Antibody Fv designs against primosomal replication protein N

The surface covered by this antibody Fv was a patch of beta strands and two loops on bacterial primosomal replication protein N. One loop was a short turn containing a proline, and the other carried basic residues. All structures and outcomes described here were computed, and none was measured in an experiment.

Target sequence: MNRLQLTASVVERAAVRYTPAGVPIASATLQHRTEVVEAGIPRQVEMTIEAVAAGDASGRLEQCELGVETLFTGFLAKKSRNARTLVFHITALQDIGKD

Starting Fv: VH: QVQLVQSGAEVKKPGASVKVSCKASGYTITDYNTSWVRQAPGQGLEWMGVIFVDGSTIYAQKLQGRVTMTTDTSTSTAYMELRSLRSDDTAVYYCARLKGSGLDVWGQGTTVTVSS VL: DIQMTQSPSSLSASVGDRVTITCRASEDVYIILSWYQQKPGKAPKLLIYAADRLQTGVPSRFSGSGSGTDFTLTISSLQPEDFATYYCQQLYDRSTFGQGTKLEIK

Backbone model:
Amino acid sequence: MNRLQLTASVVERAAVRYTPAGVPIASATLQHRTEVVEAGIPRQVEMTIEAVAAGDASGRLEQCELGVETLFTGFLAKKSRNARTLVFHITALQDIGKD
Amino acid sequence: QVQLVQSGAEVKKPGASVKVSCKASGYTITDYNTSWVRQAPGQGLEWMGVIFVDGSTIYAQKLQGRVTMTTDTSTSTAYMELRSLRSDDTAVYYCARLKGSGLDVWGQGTTVTVSS
Amino acid sequence: DIQMTQSPSSLSASVGDRVTITCRASEDVYIILSWYQQKPGKAPKLLIYAADRLQTGVPSRFSGSGSGTDFTLTISSLQPEDFATYYCQQLYDRSTFGQGTKLEIK
């Protein structure tokens, strides 16, 4: 099982590109900041992660307002075979903002 | 039934242009994207680009600026023009229908020879 | 551009053998990968699309697997008509083909 849920905000986006079949691919940088408990000890976690979305998820990612906290669901994979960098492949998202 | 029929072989000199036609029968060319692929003698396949049903295009980076792909919906024909030809453009040029994520119907190929 | 590297570049096999050809992408191409067979003097023929889906009319001895960067084409029981050159193609970011794998009779 490879499933990640992450509350984060979009801080920058690349232009949408299209596959030769016309499938839209959106790319973004997500910023995550939270407090977690690890081994009974509170700690701050702050990071950025590269994310991509394809098809319907691409449209939803493009609609995200910059800086607005959103719940992203997807999976992790390497950017390339020899890369140390991971990419978050978004498959679903939902707003967690105000009513 | 479904087929792509390409124009005949071409012999060109360096610096010239070539325009290869690809006529679809058994289907409407504007229902599918059309891709172009070439193969130099004794070499592998090289993707050249795709023309979308709406007329927009994506080209291989190496060919950007030298290639133009178009369609004529009234004749159900796709075209590929390669300009400023060099000897290493000598190849068989194929058109192919893109269906989903595969090139499922191919033309018979057009040999283009570039020699001085 | 995303580079596609096939292994092996050539192989010899006998009728009835199980043959495996691999394709590695330099970047993640998800499942947007196809496999083609080409015989001398002929246009390529689509075998597999979307990494593991068999094209209509292709014998079931052909199968594909993989996602991301590592992909495999398998021929479960080699037939005389399967001696050809095989190519993988990514269709995720522009498109590129692998360099080809020549399958010869032993």
């Amino acid at each position: 099982m490879n499933r990640l849920q992450l509350t984060a905000s979009v801080v920058e986006r690349a232009a949408v590109r299209y596959t030769p079949a016309g499938v839209p691919i959106a790319s973004a940088t997500l910023q995550h900041r939270t407090e977690v408990v690890e081994a009974g000890i509170p700690r701050q976690v702050e990071m950025t992660i590269e994310a991509v979305a394809a098809g319907d998820a691409s449209g939803r990612l493009e609609q995200c307002e910059l800086g607005v906290e959103t719940l992203f669901t997807g999976f992790l994979a390497k950017k390339s075979r020899n890369a140390r960098t991971l990419v978050f492949h978004i498959t679903a998202l939902q707003d967690i903002g105000k009513d | 039934q479904v087929q792509l029929v390409q124009s005949g072989a071409e012999v060109k000199k360096p610096g010239a242009s070539v325009k290869v036609s690809c006529k679809a029968s058994g289907y409407t060319i504007t229902d599918y994207n059309t891709s172009w692929v070439r193969q130099a003698p004794g070499q592998g396949l090289e993707w050249m680009g795709v023309i979308f049903v709406d007329g927009s295009t994506i080209y291989a980076q190496k060919l950007q600026g030298r290639v133009t792909m178009t369609t004529d919906t009234s004749t159900s024909t796709a075209y590929m023009e390669l300009r400023s030809l060099r000897s290493d453009d000598t190849a068989v040029y194929y058109c192919a229908r893109l269906k989903g994520s595969g090139l499922d119907v191919w033309g018979q190929g057009t040999t283009v020879t570039v020699s001085s | 551009d995303i580079q596609m590297t096939q292994s092996p570049s050539s192989l010899s096999a006998s009728v009835g053998d199980r043959v495996t050809i691999t394709c590695r992408a330099s970047e993640d191409v998800y499942i947007i990968l196809s496999w083609y067979q080409q015989k001398p003097g002929k246009a390529p023929k689509l075998l597999i699309y979307a990494a593991d889906r068999l094209q209509t009319g292709v014998p079931s001895r052909f199968s594909g697997s993989g996602s991301g960067t590592d992909f495999t084409l398998t021929i479960s029981s080699l037939q005389p008509e399967d001696f050809a050159t095989y190519y993988c193609q990514q269709l995720y970011d522009r498109s590129t083909f692998g360099q080809g794998t020549k399958l010869e009779i032993k």

Numbering is sequential along each chain and follows no antibody scheme. Binder residues are marked VH or VL, and unmarked residues belong to the target. Each design was made from, and compared with, the best design up to that point, called the parent.

VH N33D changed a CDR-H1 asparagine that hydrogen-bonded to the backbone of P20 in the target's turn. The binder bearing it was predicted to underperform the parent. No reliable binding pose emerged. Aspartate has nearly the shape of asparagine but lacks its amide hydrogens, so the loss of a hydrogen-bond donor was the likely cause.

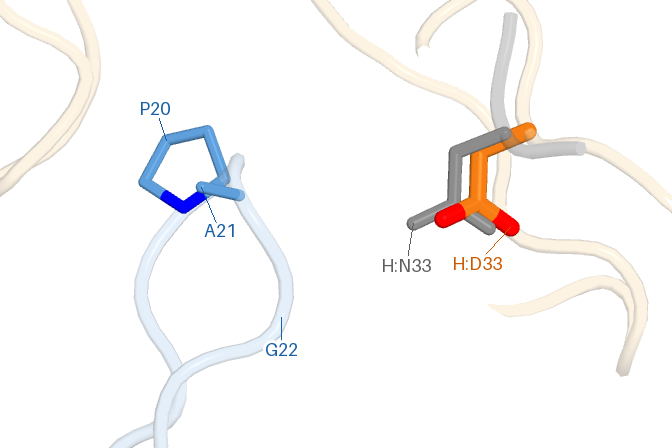
VH N33D beside P20, A21 and G22, with the old side chain in gray, the new one in orange and target residues in blue. The close-ups each come from a single predicted structure, whose polar contacts are dashed; the text follows the consensus of the predictions, so the two can differ.

VH L98I altered a CDR-H3 leucine that rested against P20 and A21. The substitution was computed to be favorable for binding, and this design became the parent. Isoleucine met the same residues, so the contacts alone did not explain the gain. Branching closer to the backbone may have fitted the turn more snugly.

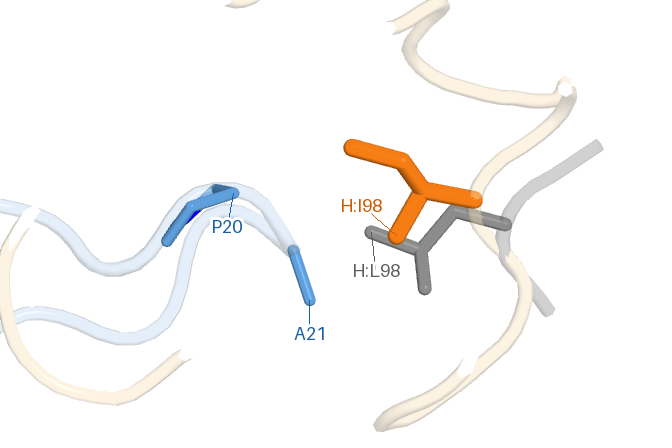
VH L98I beside target P20 and A21.

VH V50Y put tyrosine in place of a CDR-H2 valine that contacted P20. Set against the parent, the variant was modelled as a much weaker binder. It could not be placed on the target with confidence. The large ring probably crowded the space that P20 occupied.

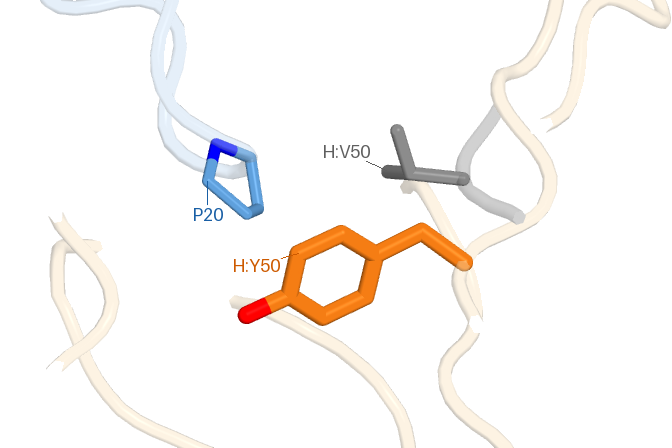
VH V50Y beside target P20.

VH I98T replaced the isoleucine lying against P20 and A21. Following this substitution, the Fv was expected to bind more weakly. Threonine still reached both residues, and framework residue VH W47 gained contact with P20. Threonine is also beta-branched, but its smaller, more polar side chain presumably suited the nonpolar turn less well.

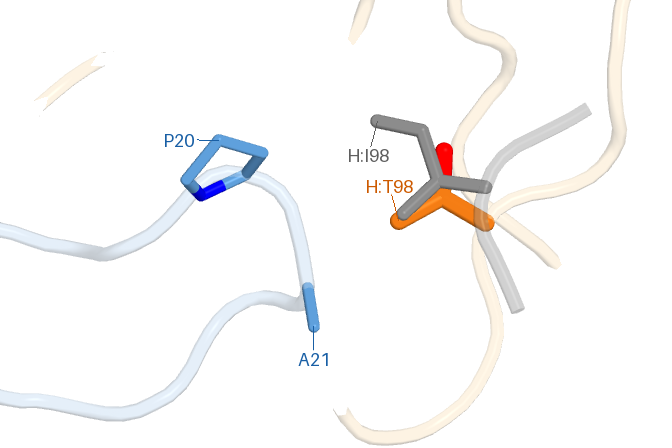
VH I98T beside target P20 and A21.

VL E27Y changed a CDR-L1 glutamate that only grazed K79 and S80. The binder bearing it performed about like the parent in the predictions, and the substitution was not kept. Tyrosine lay against K79, but this added contact with the basic loop apparently brought little net benefit.

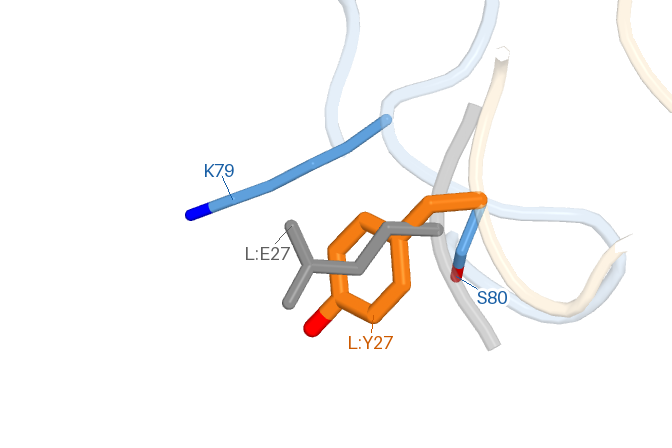
VL E27Y beside target K79 and S80.

VL D93Q replaced a CDR-L3 aspartate that sat against R17 and formed a salt bridge with it. The substitution was predicted to be strongly unfavorable for binding. The arrangement of the complex became uncertain. Neutral glutamine cannot form an ion pair with arginine, which likely accounted for the loss.

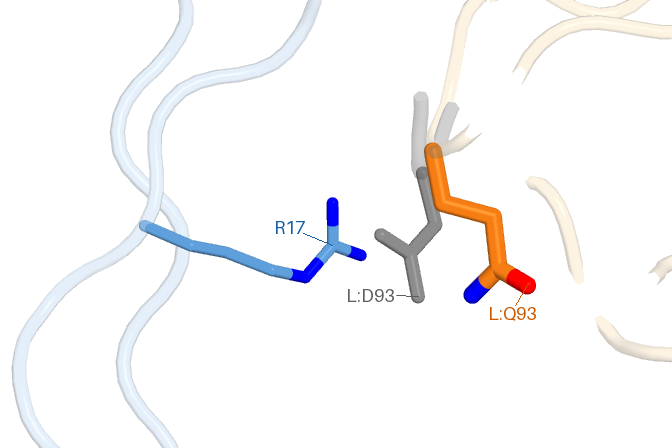
VL D93Q beside target R17.

VL Y92K changed a CDR-L3 tyrosine that touched R17 and I25 while its backbone hydrogen-bonded to R17. Compared with the parent, the variant was a far weaker predicted binder. No dependable pose was found. A long, positively charged side chain was plausibly a poor neighbor for R17.

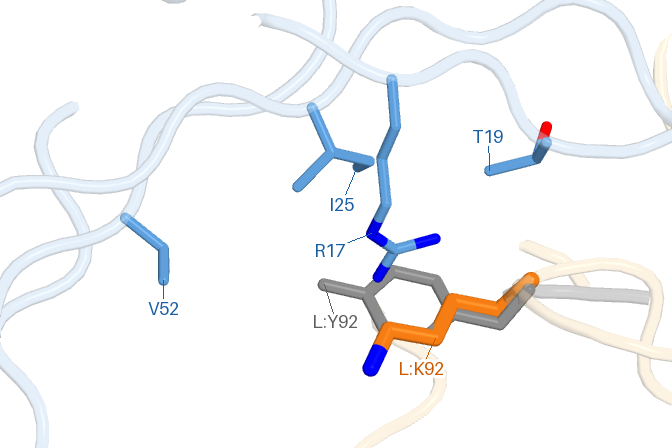
VL Y92K among target R17, T19, I25 and V52.

VL L91F enlarged a CDR-L3 leucine in contact with P20. Following the substitution, modelled binding was weaker. Phenylalanine still met P20, so no lost contact explained the result. The rigid ring may have fitted less comfortably beside the proline.

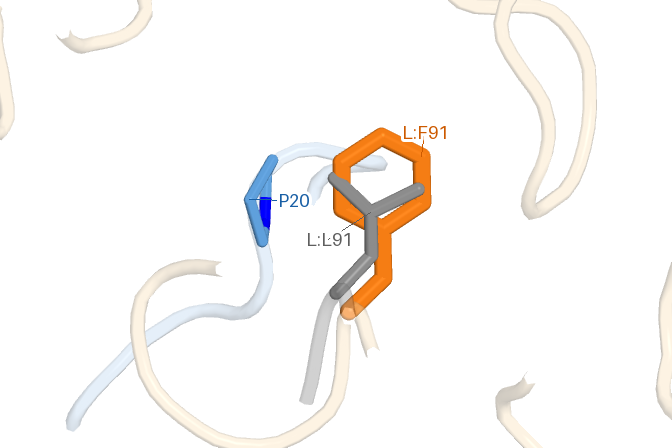
VL L91F beside target P20.

VL Y92R put arginine in place of the tyrosine that lay against R17 and I25. The binder bearing it was computed to underperform the parent by a wide margin. Its position on the target was unresolved. As with lysine, added length and positive charge next to R17 were likely at fault.

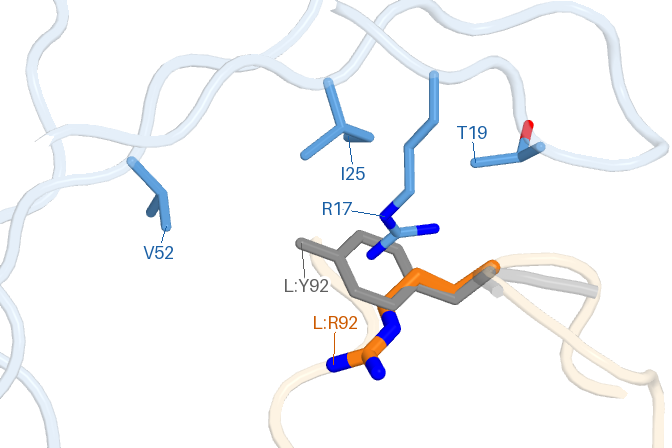
VL Y92R among target R17, T19, I25 and V52.

VH I98N introduced an amide where isoleucine touched P20 and A21. The substitution was modelled as unfavorable for binding. Asparagine kept the contact with P20 but lost A21, while VH W47 gained contact with P20. This again suggested that the turn was better covered by a nonpolar side chain at this position.

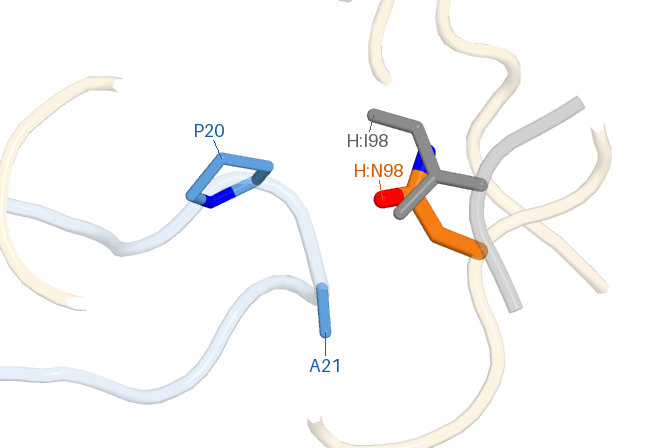
VH I98N beside target P20 and A21.

VL Y92L exchanged the tyrosine contacting R17 and I25 for leucine. Set against the parent, the variant was expected to be a much weaker binder. It yielded no trustworthy pose. Leucine is neutral, so charge could not explain all the losses here, and its forked shape may have fitted poorly where a flat ring had been accommodated.

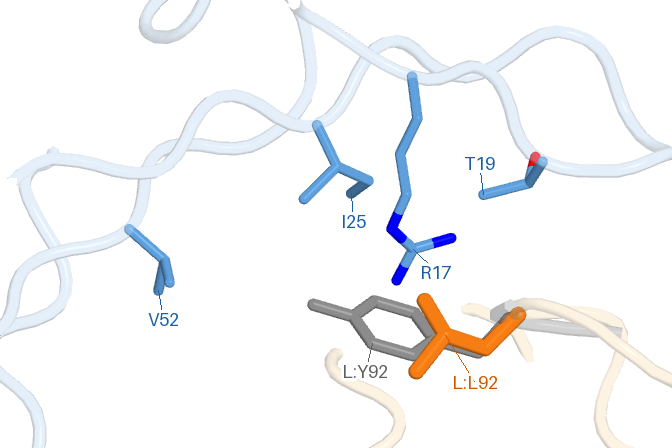
VL Y92L among target R17, T19, I25 and V52.

VL Y92A reduced the same tyrosine, with its contacts to R17 and I25, to a methyl side chain. Following this substitution, the Fv was predicted to bind more strongly, and it became the parent. Alanine gave up the side-chain contacts but retained the backbone hydrogen bond to R17. That bond was probably what mattered here, and a small side chain may have let it form without crowding.

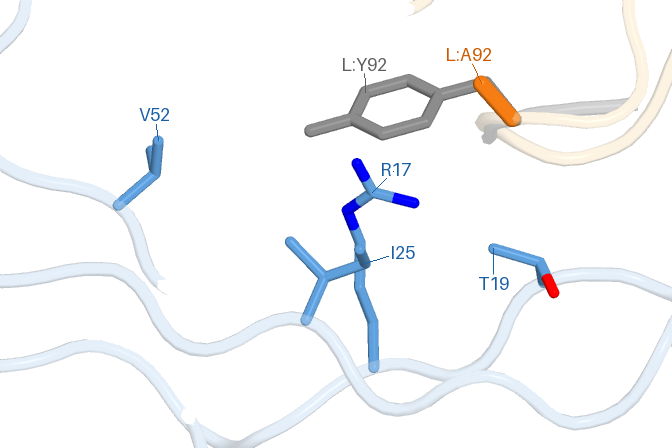
VL Y92A among target R17, T19, I25 and V52.

VL Y30V shortened a CDR-L1 tyrosine that leaned on I25 and H89. The binder bearing it fell far short of the parent in the predictions. Valine made no consistent contact with the target, although VH W47 picked up contact with P20. Valine was probably too short to reach the strands that the ring had covered.

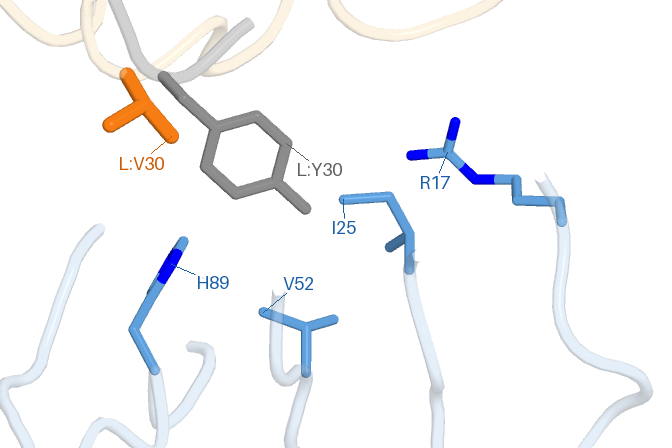
VL Y30V among target R17, I25, V52 and H89.

VH I98S placed serine where isoleucine met P20 and A21. The substitution was computed to be highly unfavorable for binding. The complex could not be modelled reliably. Serine offered even less nonpolar surface than threonine or asparagine, which may explain the larger loss.

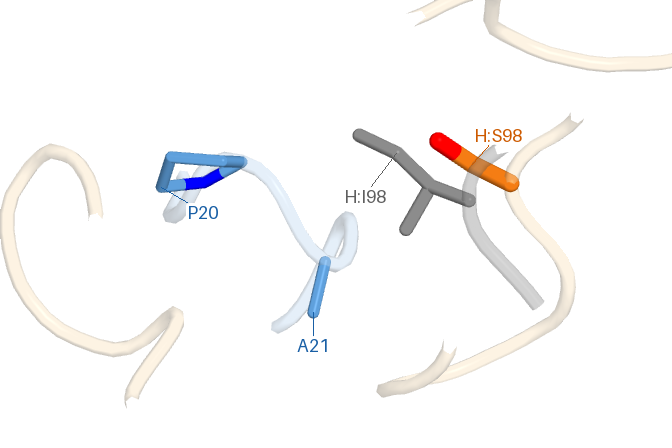
VH I98S beside target P20 and A21.

VL R94A removed a CDR-L3 arginine side chain that only brushed P20. Compared with the parent, the variant was predicted to be a roughly equivalent binder, and it was not carried forward. Alanine made similarly marginal contact with P20, suggesting that this side chain contributed little to the interface.

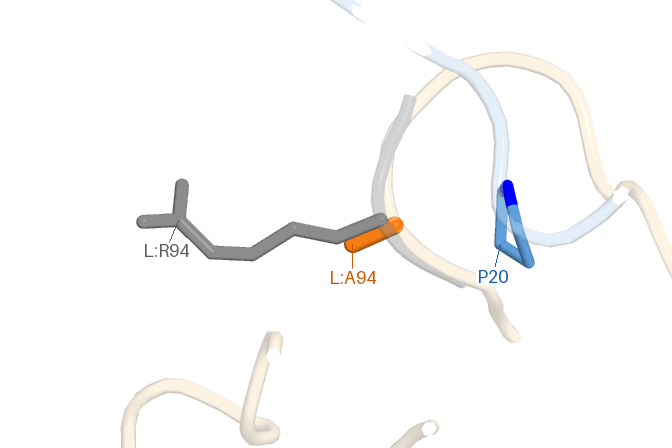
VL R94A beside target P20.

VL D93Q was made again, now in the parent carrying VL A92, replacing the aspartate that formed the salt bridge with R17. Following the substitution, the Fv was expected to bind more weakly. This time a pose was obtained, in which glutamine only skimmed R17 and P20. VL Y30 gained contact with A54 and VL I32 with V23, but these apparently did not make up for the missing ion pair.

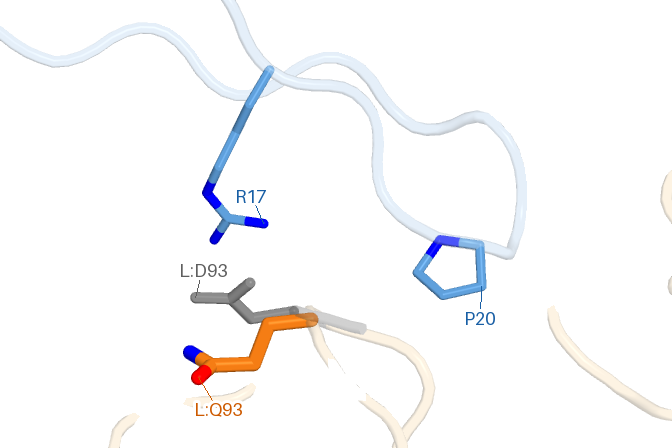
VL D93Q beside target R17 and P20.

VL I32F put an aromatic ring in place of a CDR-L1 isoleucine that scarcely reached T19. The binder bearing it was predicted to outperform the parent by a large margin and became the new parent. Phenylalanine settled against T19 and V23, and VL Y30 gained contact with V52. The ring likely filled a gap over the strands flanking the turn.

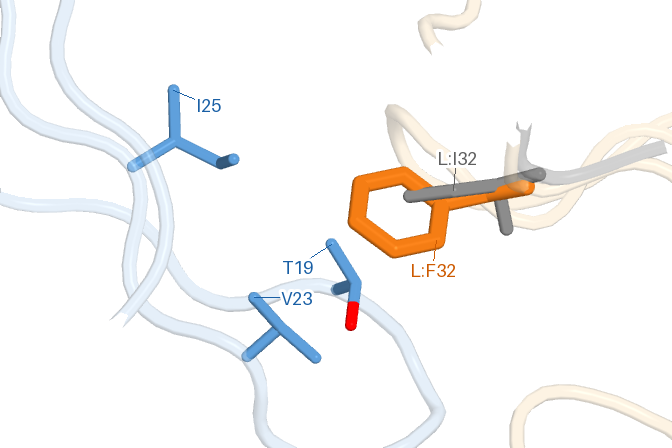
VL I32F among target T19, V23 and I25.

VL A92Y restored tyrosine where alanine had engaged R17 only through its backbone. The substitution was modelled as unfavorable for binding and was not kept. Tyrosine retained the backbone bond, added a further hydrogen bond to R17 and touched R17 and I25, while VL Y30 gained a hydrogen bond to H89. However, VL Y30 lost contact with I25 and VL F32 lost T19. The restored ring may have displaced these CDR-L1 aromatics, costing more than its own contacts returned.

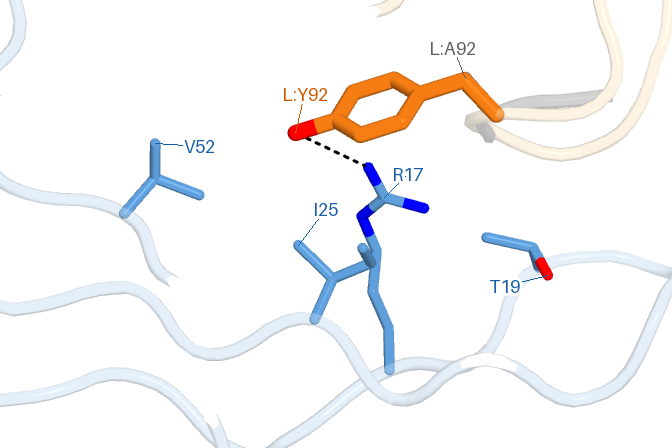
VL A92Y among target R17, T19, I25 and V52.

The best design overall carried VH L98I, VL Y92A and VL I32F. It was predicted to bind far better than the starting Fv, and its interface was modelled with confidence.

Final Fv: VH: QVQLVQSGAEVKKPGASVKVSCKASGYTITDYNTSWVRQAPGQGLEWMGVIFVDGSTIYAQKLQGRVTMTTDTSTSTAYMELRSLRSDDTAVYYCARIKGSGLDVWGQGTTVTVSS VL: DIQMTQSPSSLSASVGDRVTITCRASEDVYIFLSWYQQKPGKAPKLLIYAADRLQTGVPSRFSGSGSGTDFTLTISSLQPEDFATYYCQQLADRSTFGQGTKLEIK

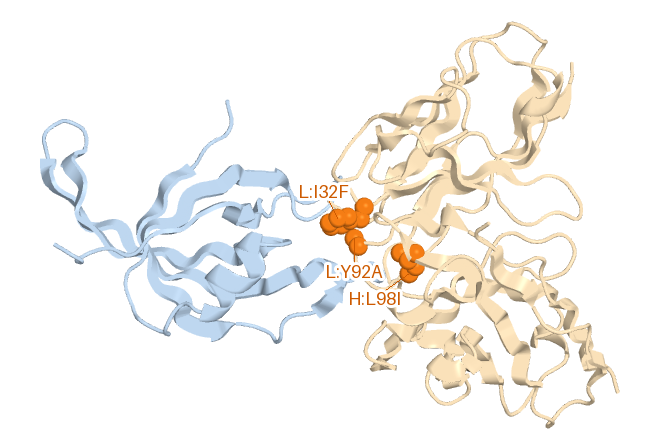
The whole final complex, with the target in pale blue, the binder in pale orange and the side chains that differ from the start as orange spheres.

The predictions favored a close, mostly nonpolar enclosure for the target's P20 and A21 turn, formed by VH W47, VH V50, VH F52, VH I98 and VL L91, with VH N33 hydrogen-bonding to the P20 backbone. Isoleucine was the best residue tried at VH 98. Over the strands, they favored aromatic rings, with VL Y30 covering I25, V52 and H89, and VL F32 covering T19 and V23. At R17, they favored an acidic side chain at VL 93 beside a small residue at VL 92 that bonded through its backbone. VL D28 hydrogen-bonded to K79 and H89, and framework residue VL D70 formed a salt bridge with R81, though neither binder position was varied.

The predictions argued against aspartate at VH 33, small or polar residues at VH 98, aromatic bulk at VH 50 or VL 91, a short side chain at VL 30, loss of the charge at VL 93, and larger residues at VL 92, especially lysine, arginine and leucine. The substitutions tried at VL 27 and VL 94 made little difference. Added bulk was favored at VL 32, where there appeared to be room over the strands, and disfavored where the binder already fitted closely around P20 and R17.